Substitutions in a minibinder against a Bacteroidota GNAT acetyltransferase domain

The target, a Bacteroidota acetyltransferase (GNAT) domain-containing protein, or possibly one domain of it: MEIISLIDRPELMQPAIQYFWKCWGSASNFKFYEDCILYSVQDKSRLPMFYVLLHEERIVGSYALLTNDIISRQDLMPWLACLYVNEEHRGQGIASQLLQHGLAEANRLGYQQLHLSTDLENFYERKGWLYLTDGYNVMGEAIKIYTCKTAQSSSKSS

The starting binder, 63 residues long: NPYRRAYFAAKFQLALALQRMRQGDNSPEQQRLADELMKALKAAYRAYKASGDDDDDDDDYIQ

The predicted pose of the binder on its target:
């Protein structure tokens, strides 16, 4: 299995756009996803970044690094988002591999911390992420924010 | 849970639109798109919270 940045493997661009669109999009908004993802490969040192996991030449998982997560803590960046693993590939540690890859990529981009927000309880603590604080969504409701150091992720997770 | 997935999809789409505006696409059309996506996000969140969680499947793969 191999995790790929689209900026490094442009031949995977169209399959990846289709994958993100199928995961998150609707019948009317393919062009929105196409434009957003195509423009992301213009600057290798800047967000957003999109990643896909390949298994036997098929995309089976993905995530993104974003500048925001539509949450009140606008001082925090970057955010890990759009973490998805195909149903048939779950329970094999793939989500953990994607999270670890995200930490390494955030470190490469110059960030010392990576954040995520979630309504899950205890899931990210078991993966070594720390509860940081509550943020608040656009409806004013509290959502937990987790953080993880990017520089300290390597030896225990290999 | 299709409502949770729809909520996270709406959030992702707004986040992408806002990043695109930061990268220089601040046309009135792009601003209207962001406004529409914000309305869609609020509606999707309300629907998600109103669904009450039917407790059928796990959601261990969506963020």
């Amino acid at each position: 299995m191999e995790i790929i940045s689209l900026i490094d493997r442009p031949e995977l661009m169209q399959p990846a756009i289709q994958y993100f669109w199928k995961c998150w999009g609707s019948a009317s908004n393919f062009k929105f996803y196409e434009d957003c993802i195509l423009y992301s490969v213009q600057d290798k040192s800047r967000l957003p970044m999109f990643y896909v996991l390949l298994h036997e030449e098929r995309i089976v998982g993905s995530y993104a690094l974003l500048t925001n997560d539509i949450i009140s803590r606008q001082d925090l960046m970057p955010w890990l988002a759009c973490l998805y693993v195909n149903e048939e590939h779950r329970g094999q540690g793939i989500a953990s591999q994607l999270l670890q890859h995200g930490l390494a990529e955030a470190n490469r981009l110059g960030y010392q911390q990576l954040h995520l927000s979630t309504d899950l309880e205890n899931f990210y603590e078991r993966k070594g992420w720390l509860y940081l604080t509550d943020g608040y969504n656009v409806m004013g409701e509290a959502i937990k924010i987790y953080t993880c150091k990017t520089a300290q992720s390597s030896s225990k997770s290999s | 849970n299709p409502y949770r997935r729809a909520y996270f999809a709406a959030k992702f789409q707004l986040a992408l639109a806002l990043q695109r505006m930061r990268q220089g696409d601040n046309s009135p059309e792009q601003q209207r798109l962001a406004d529409e996506l914000m309305k869609a996000l609020k509606a999707a969140y309300r629907a998600y919270k109103a669904s009450g969680d039917d407790d059928d499947d796990d959601d261990d793969y969506i963020q």

The structures and binding effects described here were computed, not measured. In the starting model, the binder's first helix lay across a largely aromatic target surface formed by Phe20, Trp24, Phe32, Tyr33 and Phe50, and made salt bridges with target Asp35, Asp69 and Asp119. Its second helix covered target Val138 and Met139, and the end of its tail paired with the target strand at Cys82 to Tyr84. Each mutant was made from and compared with the template, meaning the best design so far.

Q13W replaced a first-helix glutamine that hydrogen-bonded to target Asn29 and Tyr33 and rested against Phe32 and Tyr33. The variant was predicted to be affinity-lowering and was dropped. The tryptophan reached target Tyr33, Cys36 and Ile37, but the hydrogen bonds disappeared, and binder Phe12 and Leu16 lost contact with target Tyr33 and Phe32, respectively. The bulky ring probably disturbed its neighbours while giving up the polar contacts.

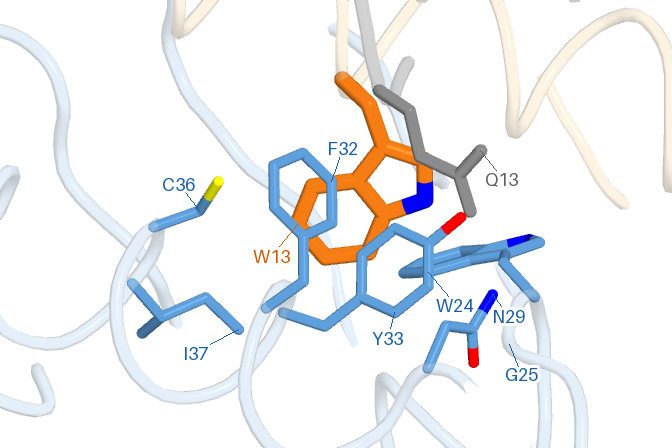
Q13W is shown with the old side chain in gray, the new one in orange, and target residues including Asn29, Phe32 and Tyr33 in blue. Dashes in these pictures mark polar contacts in a single prediction; the text follows the consensus of the predictions, so the two can differ.

A17D changed a first-helix alanine that sat against target Phe32. Of the two designs, the better predicted binder was the template, which was kept. The aspartate still met Phe32, but binder Gln13 lost its hold on target Tyr33. A carboxylate pays to shed water and gains little from an aromatic ring, which may explain the loss.

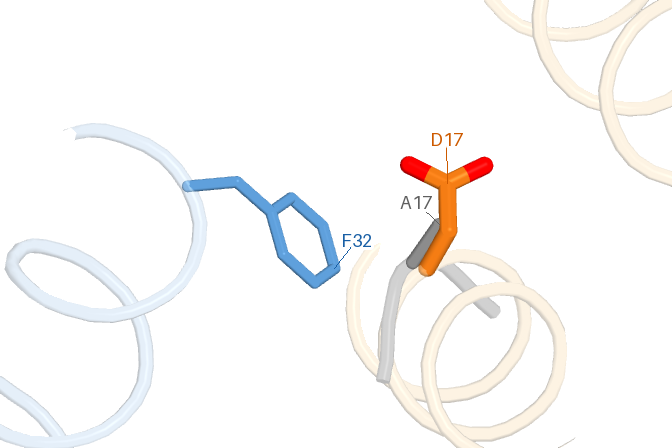
A17D is shown beside target Phe32.

R4E reversed the charge of an arginine near the start of the first helix, which formed a salt bridge with target Asp119. The variant showed greatly reduced predicted binding and was discarded. It could not be placed reliably on the target. The likely cause was that an attraction to Asp119 had become a repulsion.

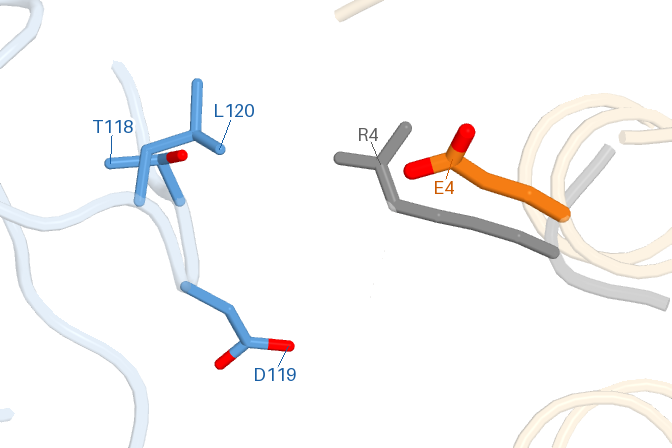
R4E is shown with target Thr118, Asp119 and Leu120.

L16M/L18I/I62S altered the first helix and the tail together. Binder Leu16 had nestled among target Phe32, Cys36 and Phe50, Leu18 had only grazed target Asn68 and Ile70, and Ile62 had lain against target Trp24. Under these substitutions, predicted binding was far worse, and the template stayed. No dependable complex emerged. Reshaping the helix's hydrophobic face or putting a small polar group beside Trp24 could each have hurt, but their effects could not be separated.

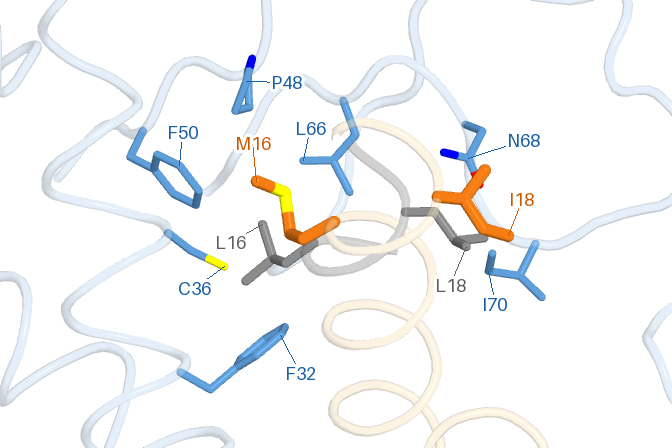
L16M and L18I are shown with target residues including Phe32, Cys36, Phe50 and Ile70.

L16K changed only the leucine that faced target Phe32, Cys36 and Phe50. It was predicted to be strongly affinity-lowering and was not kept. The binder's position became uncertain. Lysine has a long hydrocarbon stem, but its charged tip presumably found neither water nor a partner in this nonpolar patch.

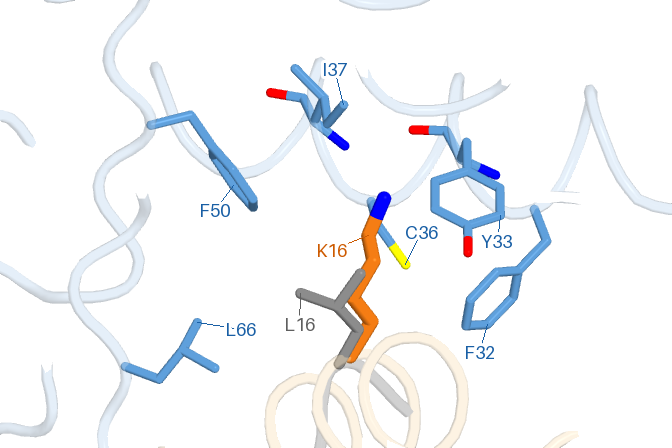
The L16K variant is superimposed on the template's pose, near target Phe32, Tyr33, Cys36 and Phe50.

A9M lengthened a first-helix alanine that touched target Trp24. Between template and variant, the prediction favored the template, so alanine remained. Methionine kept the Trp24 contact and added one with target Gly25. The contacts did not explain the loss, although the space may have suited only a small side chain.

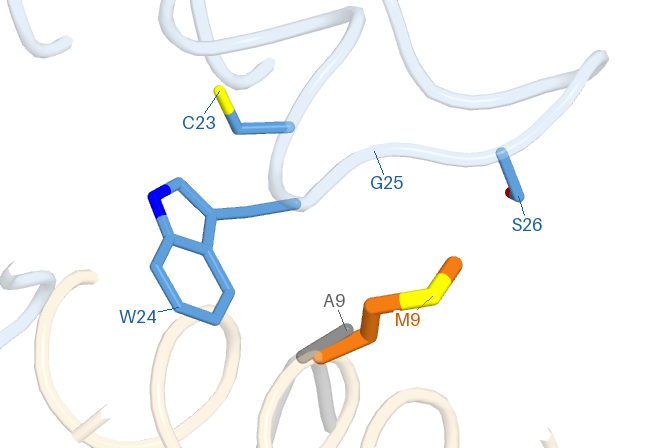
A9M is shown with target Cys23, Trp24, Gly25 and Ser26.

Q13N removed one methylene from the glutamine that contacted target Asn29, Phe32 and Tyr33. The variant showed improved predicted binding and became the template. Asparagine kept the hydrogen bond and packing with Tyr33 while giving up Asn29 and Phe32. Binder Leu16 now also reached Tyr33, and binder Arg5 hydrogen-bonded to target Tyr84, though some packing on target Thr67 and Ile70 was lost. Taken with Q13W, this suggested that a compact polar residue let the helix settle better against the aromatic surface.

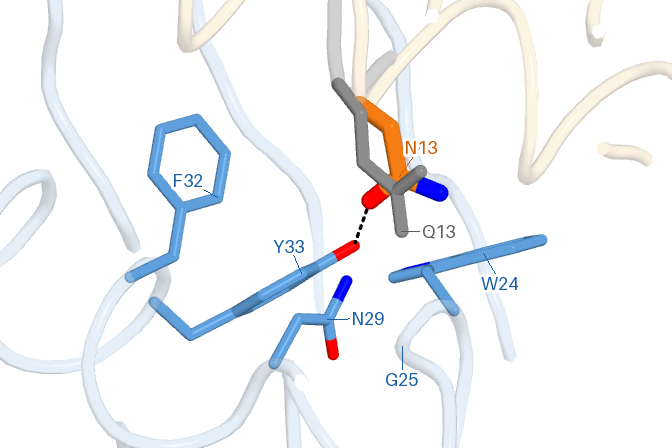
Q13N is shown with target residues including Trp24, Asn29, Phe32 and Tyr33.

A9K returned to the alanine beside target Trp24, now with Asn13 in the binder. Under this substitution, modelled binding was worse, and it was set aside. Lysine still touched Trp24, and contacts even appeared elsewhere, including a hydrogen bond from Asn13 to target Asn29. Again the contacts offered no explanation, but losses with both a neutral and a charged long side chain pointed toward size.

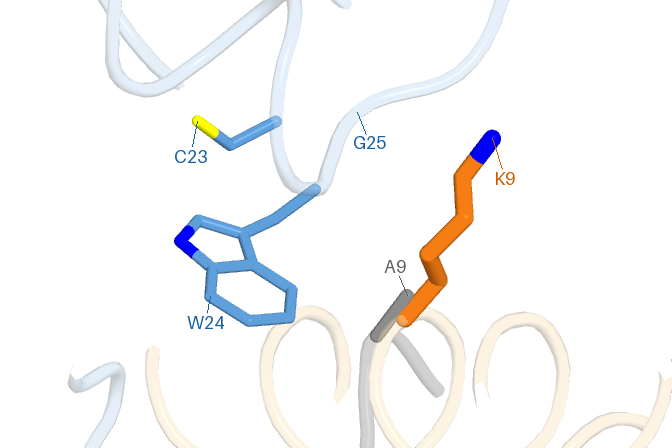
A9K is shown with target Cys23, Trp24 and Gly25.

Q63N shortened the binder's last residue, which paired its backbone with target Cys82 and Leu83 and hydrogen-bonded to Thr118 and the Ser117 backbone. The variant was predicted to be affinity-preserving, and the template was left alone. Asparagine retained those bonds and lay against target Leu83 and Tyr124. Either amide apparently served, perhaps because much of the attachment ran through the main chain.

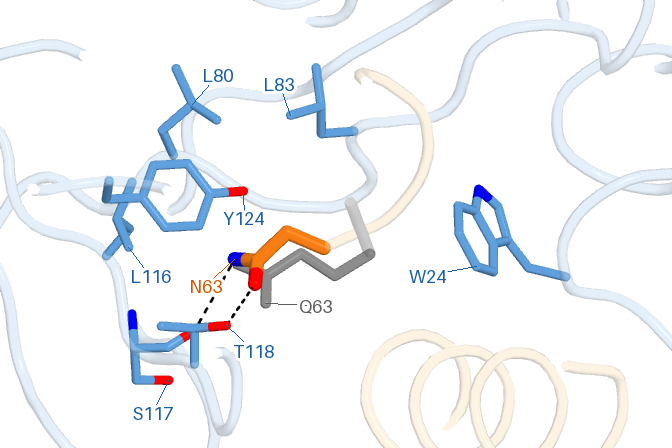
Q63N is shown with target residues including Leu83, Ser117, Thr118 and Tyr124.

Y61F removed the hydroxyl from a tail tyrosine that, in this template, only brushed target Tyr84, Val85 and Arg90. Neither design was clearly the better predicted binder, so tyrosine stayed. Phenylalanine leaned on Arg90 and made a main-chain hydrogen bond with Val85. Neither interaction needs a hydroxyl, which may be why its removal was tolerated.

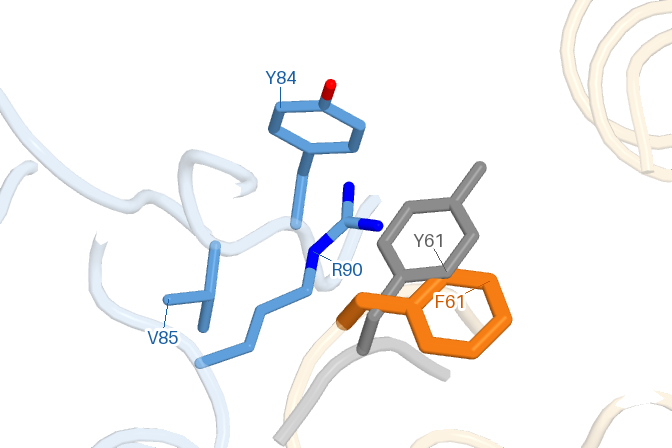
Y61F is shown with target Tyr84, Val85 and Arg90.

D58N neutralized a tail aspartate that made only glancing contact with target Phe123. The variant showed essentially unchanged predicted binding and was not adopted. Asparagine found no lasting partner, and binder Asp60 came away from target Arg90. The charge at position 58 seemed to matter little in this template.

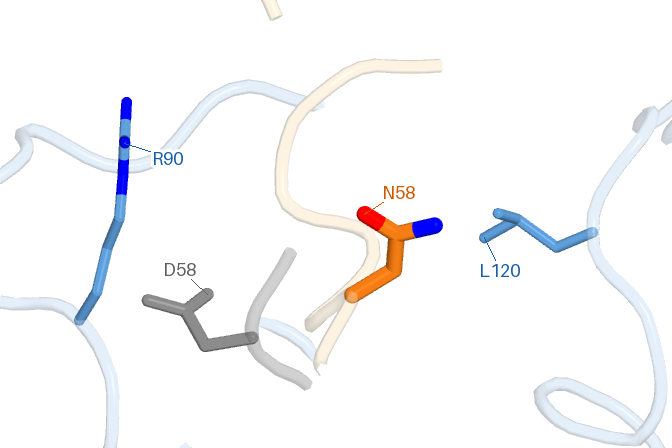
D58N is shown with target Arg90 and Leu120.

F12D replaced the first-helix phenylalanine enclosed by target Phe20, Trp24, Tyr33, Phe50 and Cys82. Under F12D, computed binding was far worse, and phenylalanine was retained. The variant had no trustworthy bound arrangement. It probably paid twice, by leaving a ring-sized hydrophobic pocket unfilled and by bringing a charge into it.

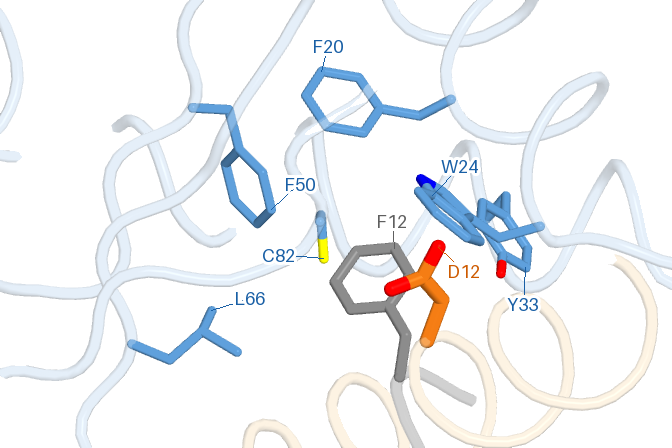
The F12D variant is superimposed on the template's pose, among target residues including Phe20, Trp24, Tyr33 and Phe50.

R4E was then made in the Asn13 template, where binder Arg4 both bridged to target Asp119 and touched Leu120. It was predicted to be strongly affinity-lowering here too and was discarded. Glutamate held no stable target contact, binder Tyr48 lost its hydrogen bond and packing with Asp119, and binder Gln63 lost its bond to target Thr118. Placing like charges together appeared to unsettle this whole corner of the interface.

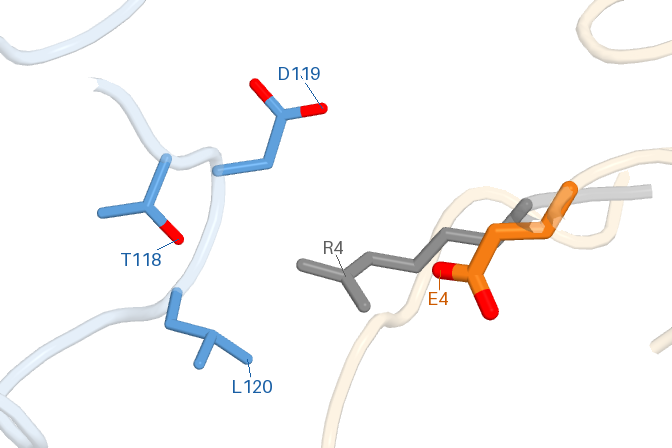
R4E is shown in the Asn13 binder, with target Thr118, Asp119 and Leu120.

D60P replaced a tail aspartate that lay against target Arg90 and hydrogen-bonded to the Gly91 backbone. Of the two designs, the better predicted binder was the variant, which became the template. Proline rested on target Phe123, while binder Tyr61 gained packing on target Val85 and took over the bond to Gly91. Binder Arg5 also met target Cys23. Proline restricts backbone motion and offers a nonpolar ring, so it may have both ordered the tail and suited the aromatic surface.

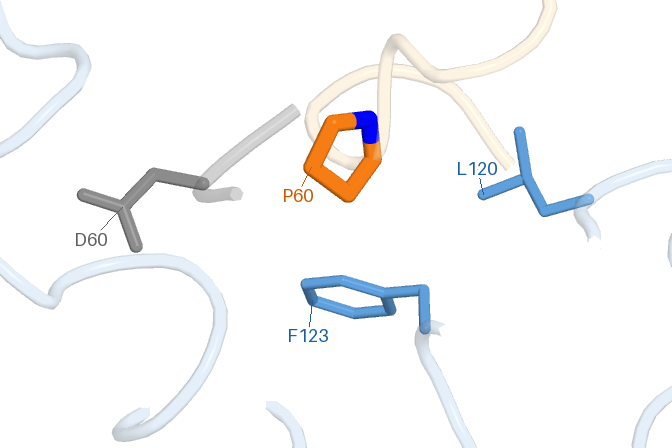
D60P is shown with target Leu120 and Phe123, with the Asp60 binder superimposed on the variant's pose.

Y45E changed a second-helix tyrosine that contacted target Met139 and Glu141 and hydrogen-bonded to the latter. The variant showed about the same predicted binding and was not carried forward. Glutamate stayed against Met139 and bonded to target Asn137 instead. Elsewhere, the first helix gained contacts while binder Gln63 lost those with target Tyr124. These exchanges may have roughly cancelled.

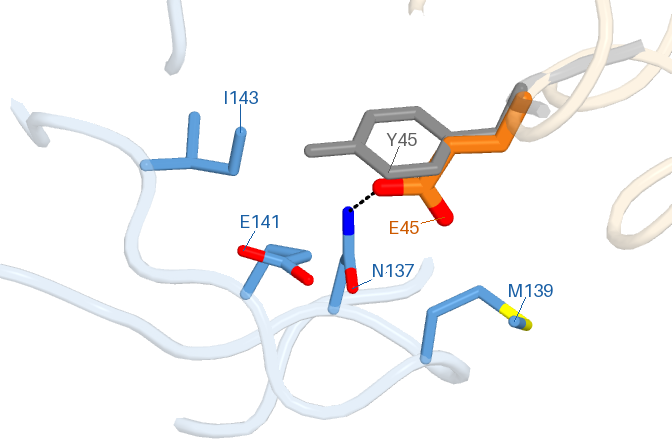
Y45E is shown with target Asn137, Met139, Glu141 and Ile143.

R46P replaced a second-helix arginine that rested on target Met139. Under R46P, modelled binding was largely unaffected, and the template stood. Proline made no persistent target contact. Along the first helix, hydrogen bonds to target Leu47 and Asn68 appeared, while the losses included binder Arg4's salt bridge to target Asp119. Proline usually strains a helix, and the contacts did not clearly explain its tolerance. The result also hinted that R4E had cost more than a missing salt bridge.

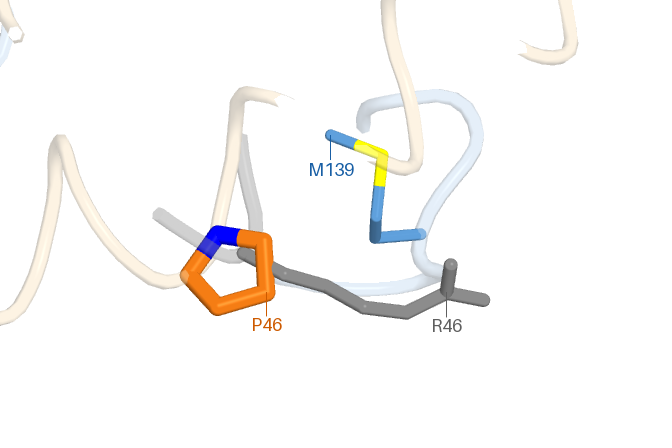
R46P is shown beside target Met139.

F8M/Q19E/M38L changed both helices. Binder Phe8 had lightly touched target Trp24 and Asp119, Gln19 had met target Pro48 and hydrogen-bonded to Thr67, and Met38 had lain on target Val138. The variant was predicted to be affinity-enhancing and became the template. Met8 settled against Trp24, and Leu38 kept the Val138 contact. Glu19 fitted against target Pro48, Leu66 and Thr67, bonding to both the backbone and side chain of Thr67. Binder Arg22 also reached Thr67, though binder Arg5 and Arg20 lost some contacts. A flexible side chain beside Trp24 and fuller hydrogen bonding at Thr67 were both plausible contributors, but no substitution was tested alone.

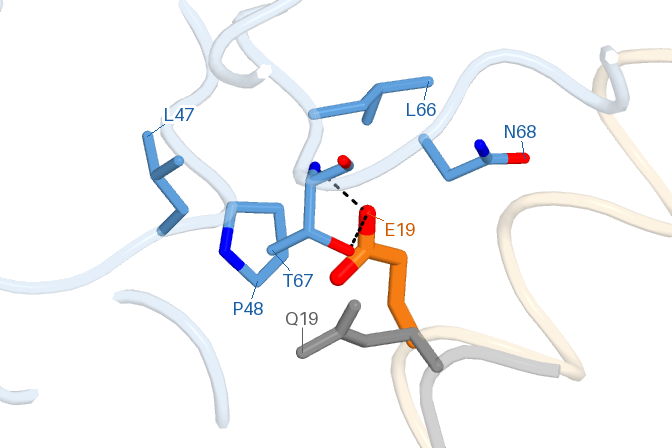
Q19E is shown with target residues including Pro48, Leu66 and Thr67.

K42H exchanged a second-helix lysine that lay against target Met139. Neither template nor variant emerged as the better predicted binder, so lysine remained. Histidine kept the Met139 contact, while binder Arg46 lost its own. The position seemed to need some surface against the methionine more than a full positive charge.

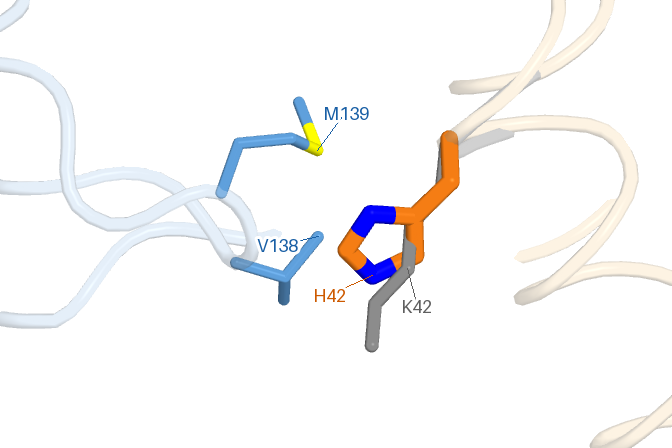
K42H is shown with target Val138 and Met139.

I62V trimmed the tail isoleucine that touched target Trp24 and Tyr84. The variant showed no clear change in predicted binding and was not adopted. Valine reached both rings, although binder Pro60 lost contact with target Leu120. A slightly smaller branched hydrophobic residue apparently did the same job.

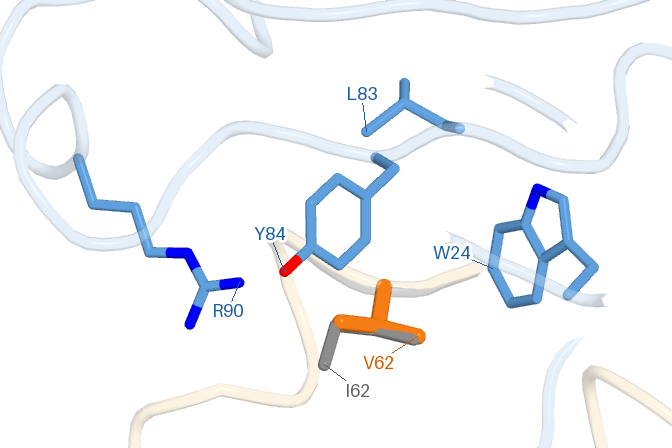
I62V is shown with target Trp24, Leu83, Tyr84 and Arg90.

The best design overall carried F8M/Q13N/Q19E/M38L/D60P. It was predicted to bind far better than the starting design, and its interface was modelled with confidence.

Its sequence was: NPYRRAYMAAKFNLALALERMRQGDNSPEQQRLADELLKALKAAYRAYKASGDDDDDDDPYIQ

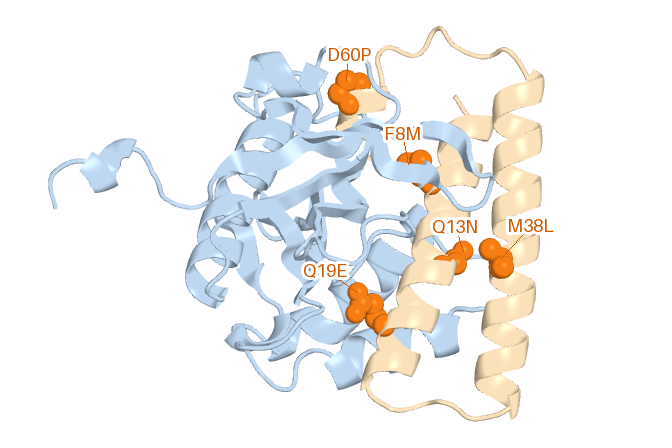
The final complex is shown with the target in pale blue, the binder in pale orange, and the side chains of F8M/Q13N/Q19E/M38L/D60P as orange spheres.

The predictions favored a binder whose first helix placed hydrophobic side chains, Phe12 and Leu16, on the target's aromatic surface, with a positive residue at position 4 facing target Asp119. Around that core, they preferred a small residue at binder position 9, a short amide at 13 beside target Tyr33, and alanine over aspartate at 17. Binder Met8, Glu19 and Leu38 were favored as a set. In the tail, the preferred arrangement had Pro60 against target Phe123, with an aromatic residue at 61, a branched hydrophobic one at 62 and an amide at 63 lying along the target strand, although only conservative single changes probed those last three. Binder positions 42, 45, 46 and 58 each tolerated the one substitution tried. The predictions weighed against bulky or long side chains at 9 and 13, and most heavily against a charge in the hydrophobic core at 12 or 16 or an acid at position 4.